Designing a nanobody against a DUF1330 domain-containing protein

The target is a DUF1330 domain-containing protein from Rhodobacterales.

Target sequence: MPKGYWIVHIKVTDPETYRRYADQAPAIVARLGGAYTVDAGHSDTVEGDASLDRHVVVGFPSYHAAVAAFRSEAYQAVVPLRQASAECFFTLAEGA

Starting nanobody, numbered sequentially along the chain: EVQLVESGGGLVQAGGSLRLSCVASGITIRYDVLAWYRQPPGNERDWVATIWRGRIYYADSVKGRFTVSRDNAKNTLYLQMNSLEPEDTATYYCWDWWDDIWGQGTLVTVSS

Predicted structure:
Amino acid sequence: MPKGYWIVHIKVTDPETYRRYADQAPAIVARLGGAYTVDAGHSDTVEGDASLDRHVVVGFPSYHAAVAAFRSEAYQAVVPLRQASAECFFTLAEGA
Amino acid sequence: EVQLVESGGGLVQAGGSLRLSCVASGITIRYDVLAWYRQPPGNERDWVATIWRGRIYYADSVKGRFTVSRDNAKNTLYLQMNSLEPEDTATYYCWDWWDDIWGQGTLVTVSS
């Protein structure tokens, strides 16, 4: 079964508030059956707009699991912290 | 073939301790994402804890009482359960995220 992914490109605009999100999100992701495959590690944007300089990829057992996790009450509870503190392009994608 | 085999379950008095083991084959647990789940009688499976690259995340209901560890030489994941409560009664399962594989489970019963 193909994995499902959260693919997120982030520019942090309020580091203190973002830290509150970032302190909670990994445990919520783990609870929802996700695992980080890229967790804001070293990166170079080699083409395009480099302003979104933080990159996160979370894998789930299926695309349906990725969608359900995004829509879950648990994850949605912390979304306001992320949205208030960061600009994000957040894509749900099915893997190969 | 990936296999996960849980053991260490049993009957224990409230306040007691128990250590569960999950022996893995077909994967190297050092490089994988593994989790403990539990299924209380008549209820759905609940997340307990996850280990990923030395980071460990716990459900709020077990934080401070349960500890995950691993022995890479034995390819074994452990769940140390302290201060057990009757609400901890469940079948405990080991889960491999990468292959989406579950073990058979081991029953823990906590009597009051």
């Amino acid at each position: 079964m193909p994995k499902g992914y959260w693919i997120v490109h982030i520019k942090v605009t309020d580091p203190e508030t973002y830290r509150r999100y970032a302190d909670q999100a990994p445990a919520i992701v783990a609870r929802l059956g996700g695992a980080y495959t890229v967790d804001a590690g070293h990166s170079d944007t080699v083409e395009g707009d480099a302003s979104l300089d933080r990159h996160v990829v979370v894998g789930f057992p299926s695309y349906h699991a990725a969608v359900a996790a995004f829509r879950s009450e648990a994850y949605q509870a912390v979304v306001p912290l992320r949205q208030a503190s960061a600009e994000c392009f957040f894509t749900l994608a099915e893997g190969a | 073939e990936v296999q996960l085999v849980e053991s260490g379950g049993g009957l224990v008095q409230a306040g007691g301790s128990l250590r569960l083991s999950c022996v893995a084959s077909g994967i190297t647990i050092r490089y994988d994402v593994l989790a403990w789940y539990r299924q209380p009688p008549g209820n759905e499976r609940d997340w307990v804890a996850t280990i990923w690259r030395g980071r460990i995340y716990y459900a709020d209901s077990v934080k401070g009482r349960f500890t995950v560890s691993r022995d890479n030489a034995k390819n074994t994941l452990y769940l140390q359960m302290n201060s057990l409560e009757p609400e901890d009664t469940a079948t405990y399962y080991c889960w491999d995220w990468w292959d989406d594989i579950w073990g058979q489970g081991t029953l823990v019963t906590v009597s009051s």

All structures and binding effects described here are inferred by computation, and none has been measured.

Round 1 makes the binder substitutions Trp52Leu in CDR2 and Trp97Phe in CDR3, and the variant is expected to fall short of the starting design in binding. Leu52 still rests against target Tyr36. Phe97 keeps several neighbours and gains others, but loses target Pro61 and the hydrogen bonds Trp97 made to the backbone of target Gly33 and Gly59. Phenylalanine has no ring NH to donate, which may contribute, though either substitution could be responsible.

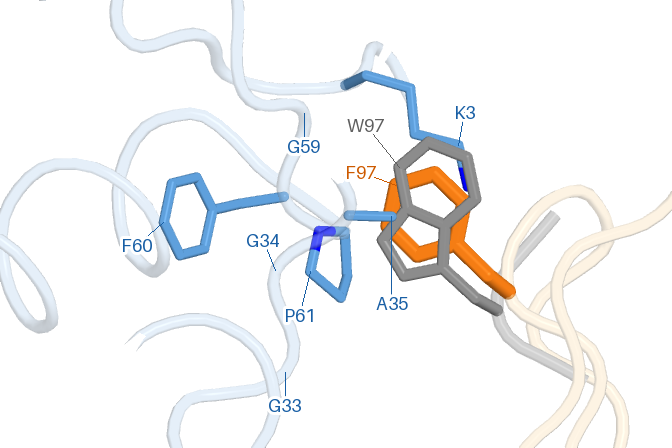
Trp97Phe near target Lys3, Gly33, Gly59 and Pro61, with the old side chain gray, the new one orange and target residues blue. Dashes in these pictures mark polar contacts in a single prediction; the text counts only contacts that most of the models share.

Round 2 combines Thr50Leu in CDR2 with Trp98Phe and Asp100Phe in CDR3. Frankly, the prediction looks like a large step backward. Previously, Thr50 lay against target Ala30, the Trp98 backbone hydrogen-bonded to target Lys3, and Asp100 grazed target Pro61. The variant cannot be placed reliably on the target, so there are no new contacts to interpret.

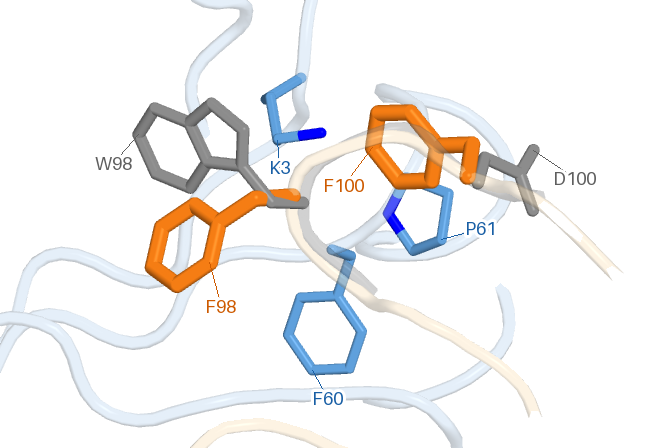
Asp100Phe and Trp98Phe, overlaid on the earlier pose, near target Lys3, Phe60 and Pro61.

In round 3, once Trp97Thr is made alone, binding is expected to drop sharply, and no dependable complex emerges. The tryptophan spanned target Lys3, Ala35, Gly59 and Pro61 while hydrogen-bonding to the target backbone. Threonine is probably too short to do either job well.

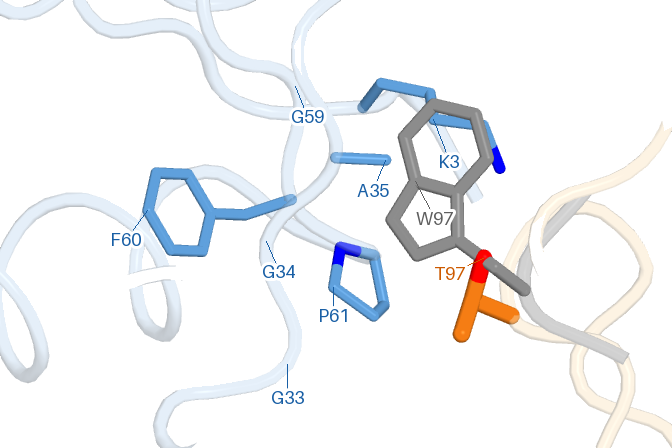
Trp97Thr, overlaid on the earlier pose, near target Lys3, Ala35, Gly59 and Pro61.

With Thr50Met, Trp52Tyr and Trp97Asp in place for round 4, the binder is predicted to bind much less well, and its position is uncertain. Aspartate puts a small, charged group where a broad ring lay. Given round 3, that may be enough, but the CDR2 substitutions beside target Ala30 and Tyr36 could add to the loss.

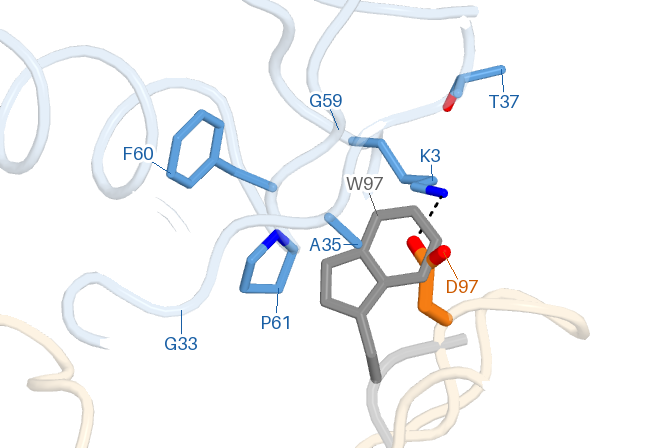
Trp97Asp near target Lys3, Ala35, Gly59 and Pro61.

Round 5 brings Val33Ile in CDR1, Arg55Tyr in CDR2 and Asp100Glu. Think of the set as a major downgrade to predicted binding, with no trustworthy arrangement of the two chains. Binder Val33 sat against target Ala35, and Arg55 formed a salt bridge with target Asp39. Tyrosine cannot supply that charge, although nothing isolates this as the cause.

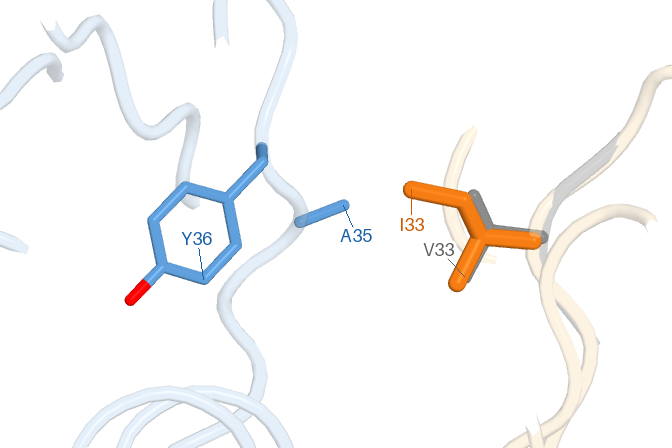
Val33Ile, overlaid on the earlier pose, beside target Ala35 and Tyr36.

Given Val33Gln and the CDR2 substitution Ile56Lys, the round 6 variant is expected to surpass the starting design in binding. Gln33 keeps the contact with target Ala35 and adds a hydrogen bond to the backbone of target Gly34, something valine's side chain cannot do. Binder Trp52 switches from packing on target Tyr36 to hydrogen-bonding with its backbone. Position 56 makes no lasting contact before or after, so glutamine is the more obvious explanation, though it is not tested alone. Both substitutions carry forward into the best design so far.

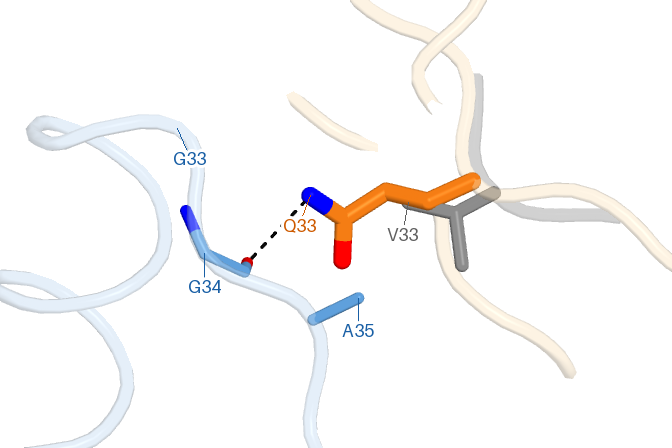
Val33Gln beside target Gly33, Gly34 and Ala35.

Round 7 pairs Asp99Ile with Asp100Glu in CDR3, and the modelled result looks like a big step backward. Asp99 only brushed target Lys3, while Asp100 leaned on target Pro61 in the best design so far. Such modest contacts hardly explain why the variant has no reliable placement. The aspartates might help shape the loop.

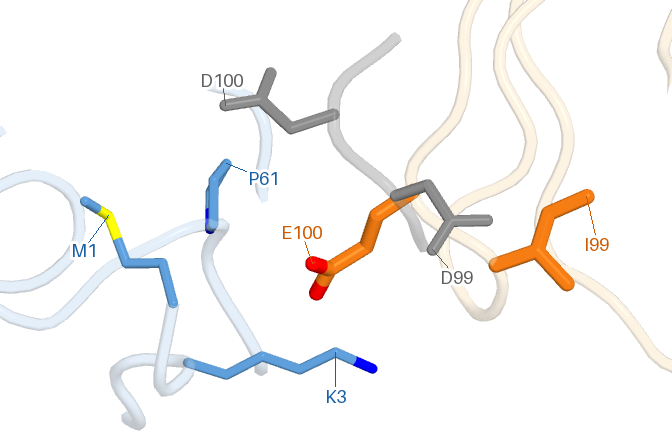
Asp99Ile and Asp100Glu near target Met1, Lys3 and Pro61.

Once round 8 introduces Thr50Ile, Tyr57Val in CDR2 and Trp97Lys, binding is expected to decrease greatly, and the complex is left unresolved. Two aromatic rings disappear together: Tyr57, which covered Pro26, Ala27 and Ala30 on a target helix, and Trp97. The new lysine could also be repelled by target Lys3, but the effects cannot be separated.

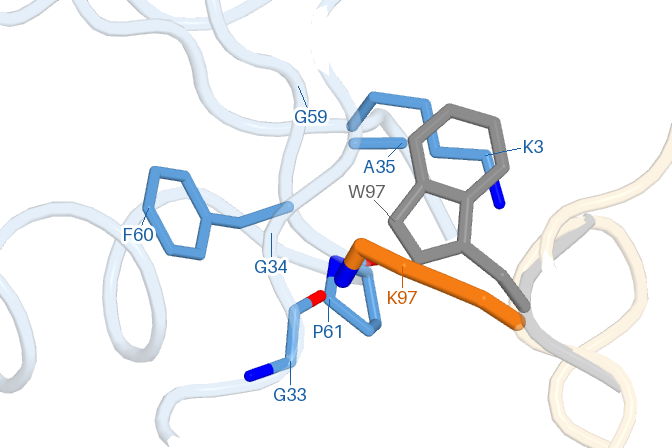
Trp97Lys, overlaid on the earlier pose, near target Lys3, Ala35, Gly59 and Pro61.

With only Tyr57Ile in round 9, the binder is predicted to hold the target far more weakly. Ile57 still reaches target Pro26 and Ala27 but loses Ala30. The binder's framework residue Trp47 picks up target Ala27, while Trp52 loses its hydrogen bond to target Tyr36. A flat ring seems to suit these small helix side chains better than a branched aliphatic group does.

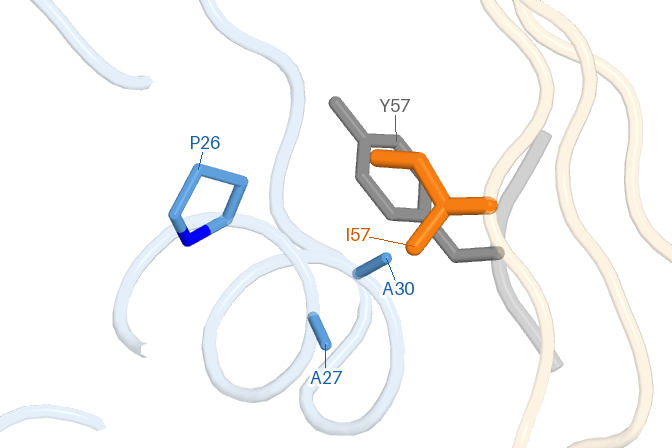
Tyr57Ile against target Pro26, Ala27 and Ala30.

Round 10 tries Gln33Arg with Trp52Gln. Think of the pair as roughly neutral for predicted binding. Arg33 preserves the hydrogen bond to the target Gly34 backbone and packs against target Ala30, Gly34 and Ala35. Gln52 gives up the bond to target Tyr36 and only skims the surface. A gain may be offsetting a loss, and neither substitution is kept.

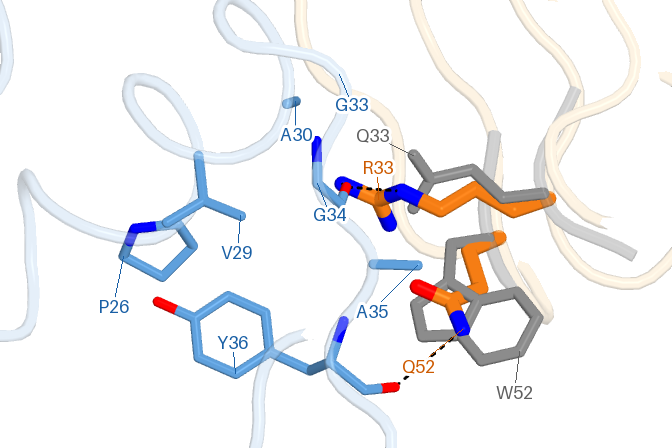
Gln33Arg and Trp52Gln near target Ala30, Gly34, Ala35 and Tyr36.

Given Tyr57Arg in round 11, the variant is expected to bind far less well than the best design so far, and it finds no convincing position on the target. Arginine is long, but it is also flexible and charged, presumably a poor match for the nonpolar face of target Pro26, Ala27 and Ala30.

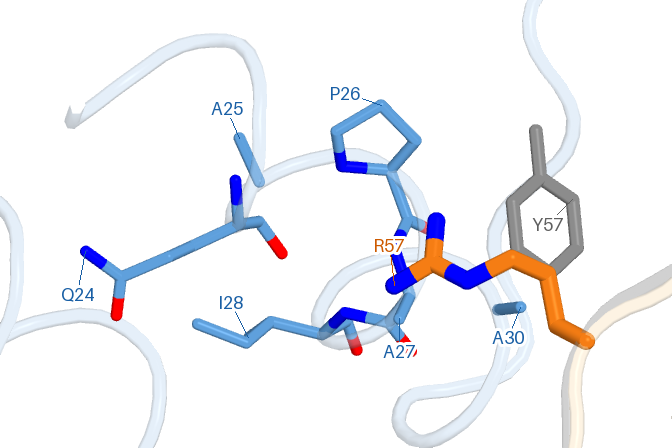
Tyr57Arg, overlaid on the earlier pose, near target Pro26, Ala27 and Ala30.

Round 12 makes the single substitution Trp98Gln, which looks like an improvement in the prediction. Both residues hydrogen-bond to target Lys3 through their own backbone, so the contacts do not explain the gain. Perhaps a smaller polar side chain is easier to accommodate where the ring had little to do. Gln98 joins the best design so far.

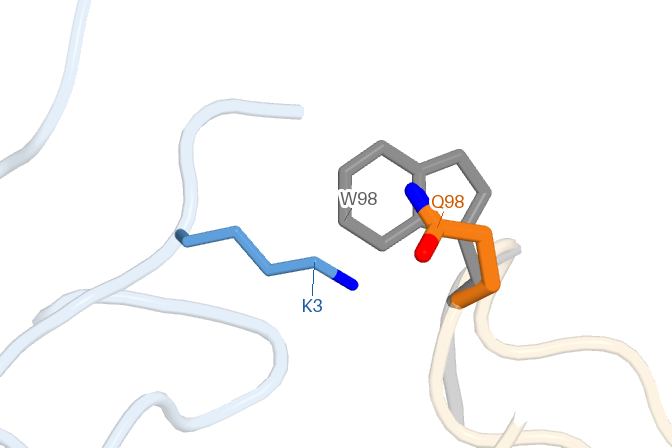
Trp98Gln beside target Lys3.

Once Trp52Leu is tested alone in round 13, binding is expected to decrease steeply. In the best design so far, Trp52 packs against target Tyr36, whereas leucine makes only glancing contact with it and with target Ala35. Yet glutamine had similarly faint contacts in round 10 without an overall penalty, so lost packing may not be the whole explanation.

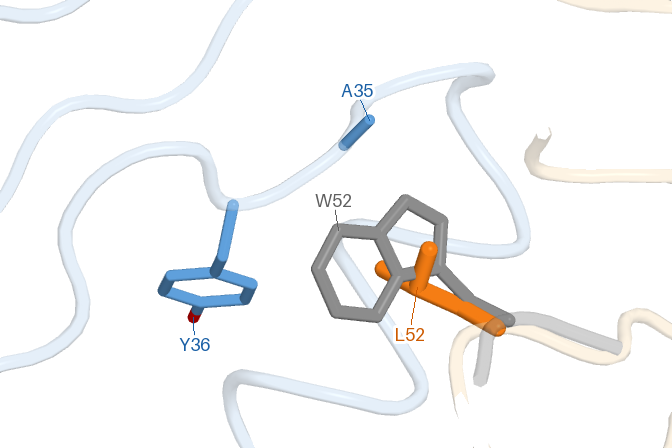
Trp52Leu beside target Ala35 and Tyr36.

With Asp32His in CDR1 and Trp52Gly and Gly54Asp in CDR2, the round 14 binder is predicted to bind better. None of the new residues touches the target steadily, so the packing on target Tyr36 is gone. Elsewhere, binder Trp97 gains target Thr37 and binder Asp100 eases off target Pro61. These contacts do not account for the gain, which might come from a change in loop shape. All three substitutions carry forward, showing that a ring at position 52 is dispensable in this setting.

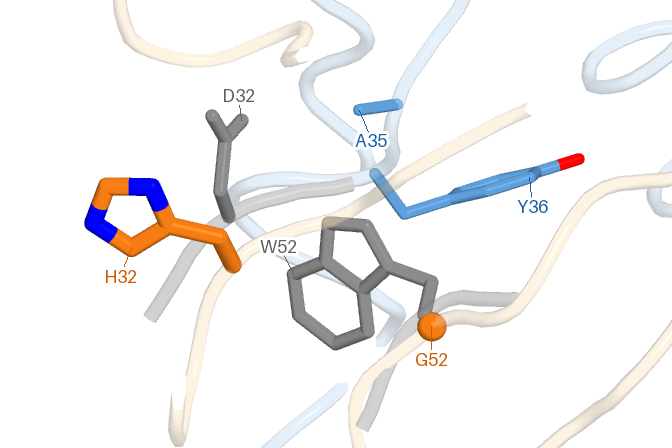
Trp52Gly and Asp32His near target Ala35 and Tyr36.

Round 15 makes Asp100Pro. Think of it as a downgrade to predicted binding. Aspartate was just brushing target Pro61, and proline lightly touches both that residue and target Lys3. The clearer change is at binder Gln98, whose backbone hydrogen bond to Lys3 disappears. Proline restricts the main chain and may pull CDR3 out of position.

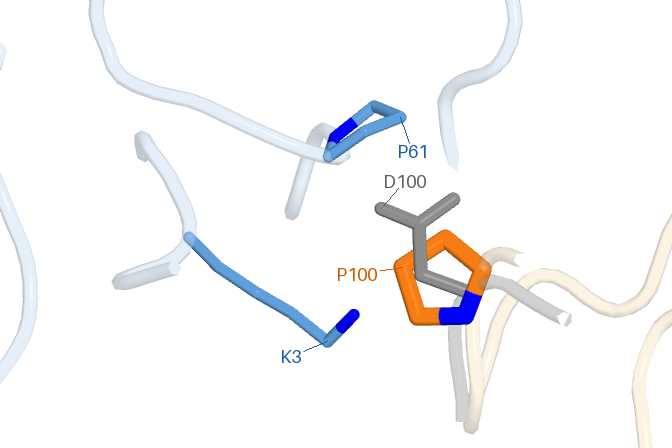
Asp100Pro near target Lys3 and Pro61.

Given Gln33Met, Tyr57Leu and Trp97Gln, the round 16 variant is expected to fall far short of the best design so far, with no credible bound arrangement. Methionine lacks the amide that can bond to target Gly34, and the rings on the target helix and beside target Gly59 are both removed. Any of these losses could matter.

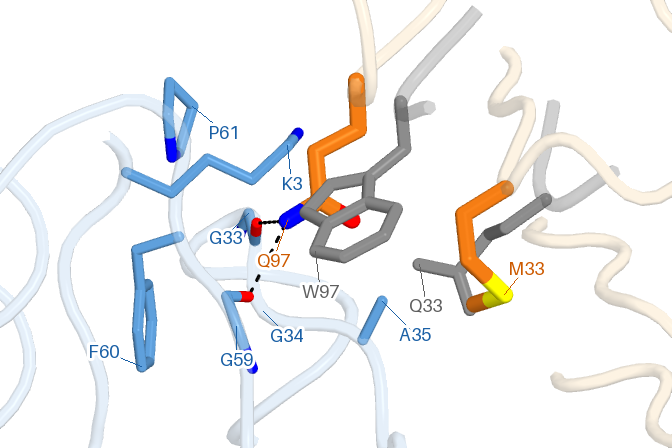
Trp97Gln and Gln33Met near target Lys3, Gly34, Ala35 and Gly59.

Round 17 combines Thr50Asp with Tyr57Phe, and in the model this looks like a substantial step backward. Both positions keep their partners on the target helix, though binder Trp97 loses target Thr37. Placing a carboxylate against nonpolar target Ala30 could be costly, because it must shed water without gaining a charged partner. The missing tyrosine hydroxyl cannot be ruled out either.

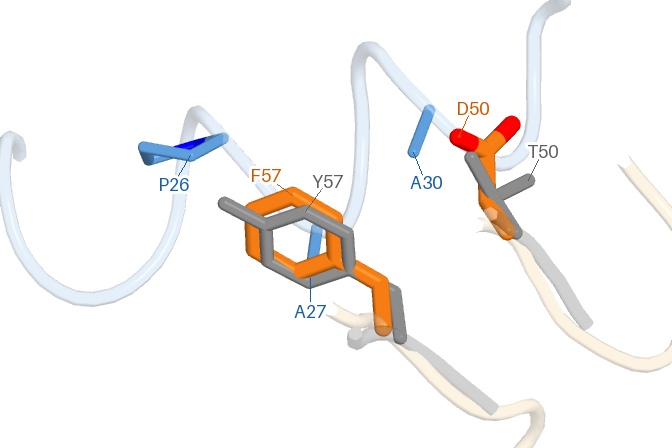
Tyr57Phe and Thr50Asp against target Pro26, Ala27 and Ala30.

Once round 18 applies Thr50Met, Tyr57Ile and Gln98Ser, binding is expected to decrease greatly. Met50 extends to target Ala35, Ile57 retains the helix contacts this time, and binder Asp46 gains a salt bridge to target Arg31. However, Ser98 loses the backbone bond to target Lys3, Trp97 loses its bond to target Gly59, and binder Gln33 trades the backbone of target Gly34 for that of Tyr36. The new contacts apparently do not make up for the disturbed hydrogen bonds.

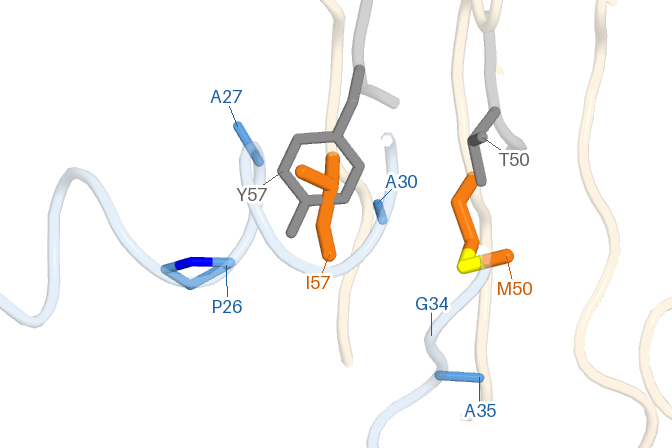
Tyr57Ile and Thr50Met near target Pro26, Ala27, Ala30 and Ala35.

With the CDR3 substitutions Trp95Gln and Gln98Asp in round 19, the binder is predicted to bind much more weakly. Trp95 lay against target Gly33 and Pro61, and glutamine holds neither. Asp98 only grazes target Lys3 despite its opposite charge. Trp97 gains target Phe60 but loses its hydrogen bond to target Gly59. The pair seems to unsettle the CDR3 contacts as a whole.

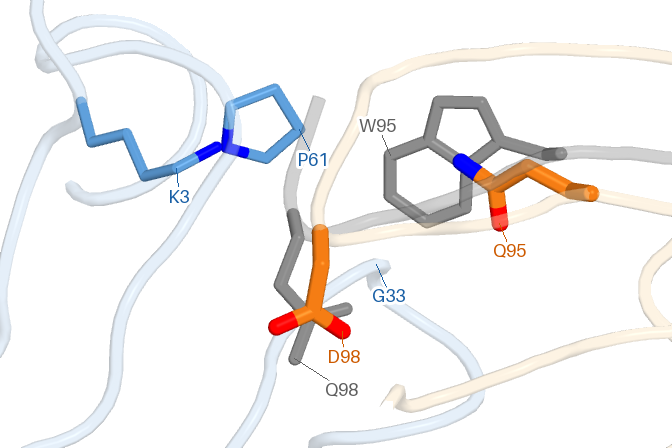
Trp95Gln and Gln98Asp near target Lys3, Gly33 and Pro61.

The best design overall is the one from round 14, carrying Asp32His, Val33Gln, Trp52Gly, Gly54Asp, Ile56Lys and Trp98Gln. It is predicted to bind far better than the starting nanobody, and its interface is modelled with confidence.

Final sequence: EVQLVESGGGLVQAGGSLRLSCVASGITIRYHQLAWYRQPPGNERDWVATIGRDRKYYADSVKGRFTVSRDNAKNTLYLQMNSLEPEDTATYYCWDWQDDIWGQGTLVTVSS

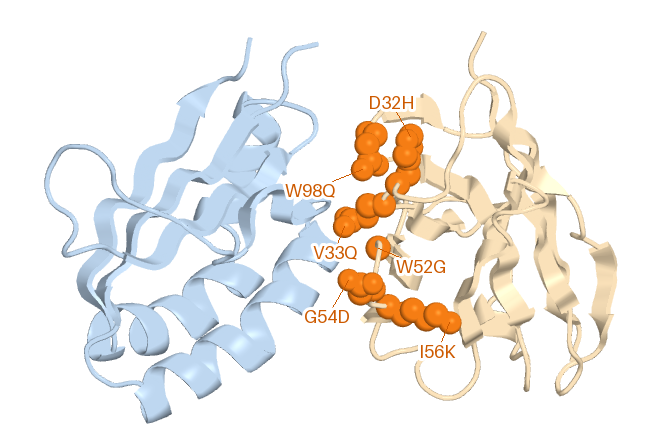
The final complex, with the target pale blue, the binder pale orange and the side chains that differ from the start shown as orange spheres.

For this target, the predictions favor broad aromatic side chains laid over a surface rich in glycine, alanine and proline. Binder Trp97 covers target Lys3, Ala35, Thr37 and Gly59 and hydrogen-bonds to the backbone of target Gly33 and Gly59. Binder Tyr57 covers the target helix at Pro26, Ala27 and Ala30. Single substitutions support the importance of both. The evidence is less direct for binder Trp95, on target Gly33 and Pro61, and for the small, uncharged Thr50, on target Ala30, since neither is changed alone. Binder Trp47, on target Ala30 and Arg31, is never varied.

Around those rings, the predictions favor a long hydrogen-bond donor at binder position 33, such as glutamine or possibly arginine, that reaches the backbone of target Gly34. At position 98 they prefer glutamine to tryptophan, with the backbone bond to target Lys3 intact. Position 52 can be glycine, at least alongside His32 and Asp54. They argue against replacing Trp97 or Tyr57 with a non-aromatic residue, and against leucine at 52 or proline at 100. They also suggest caution with a bulkier or charged residue at 50, and with changes that disturb the hydrogen bonds of CDR3.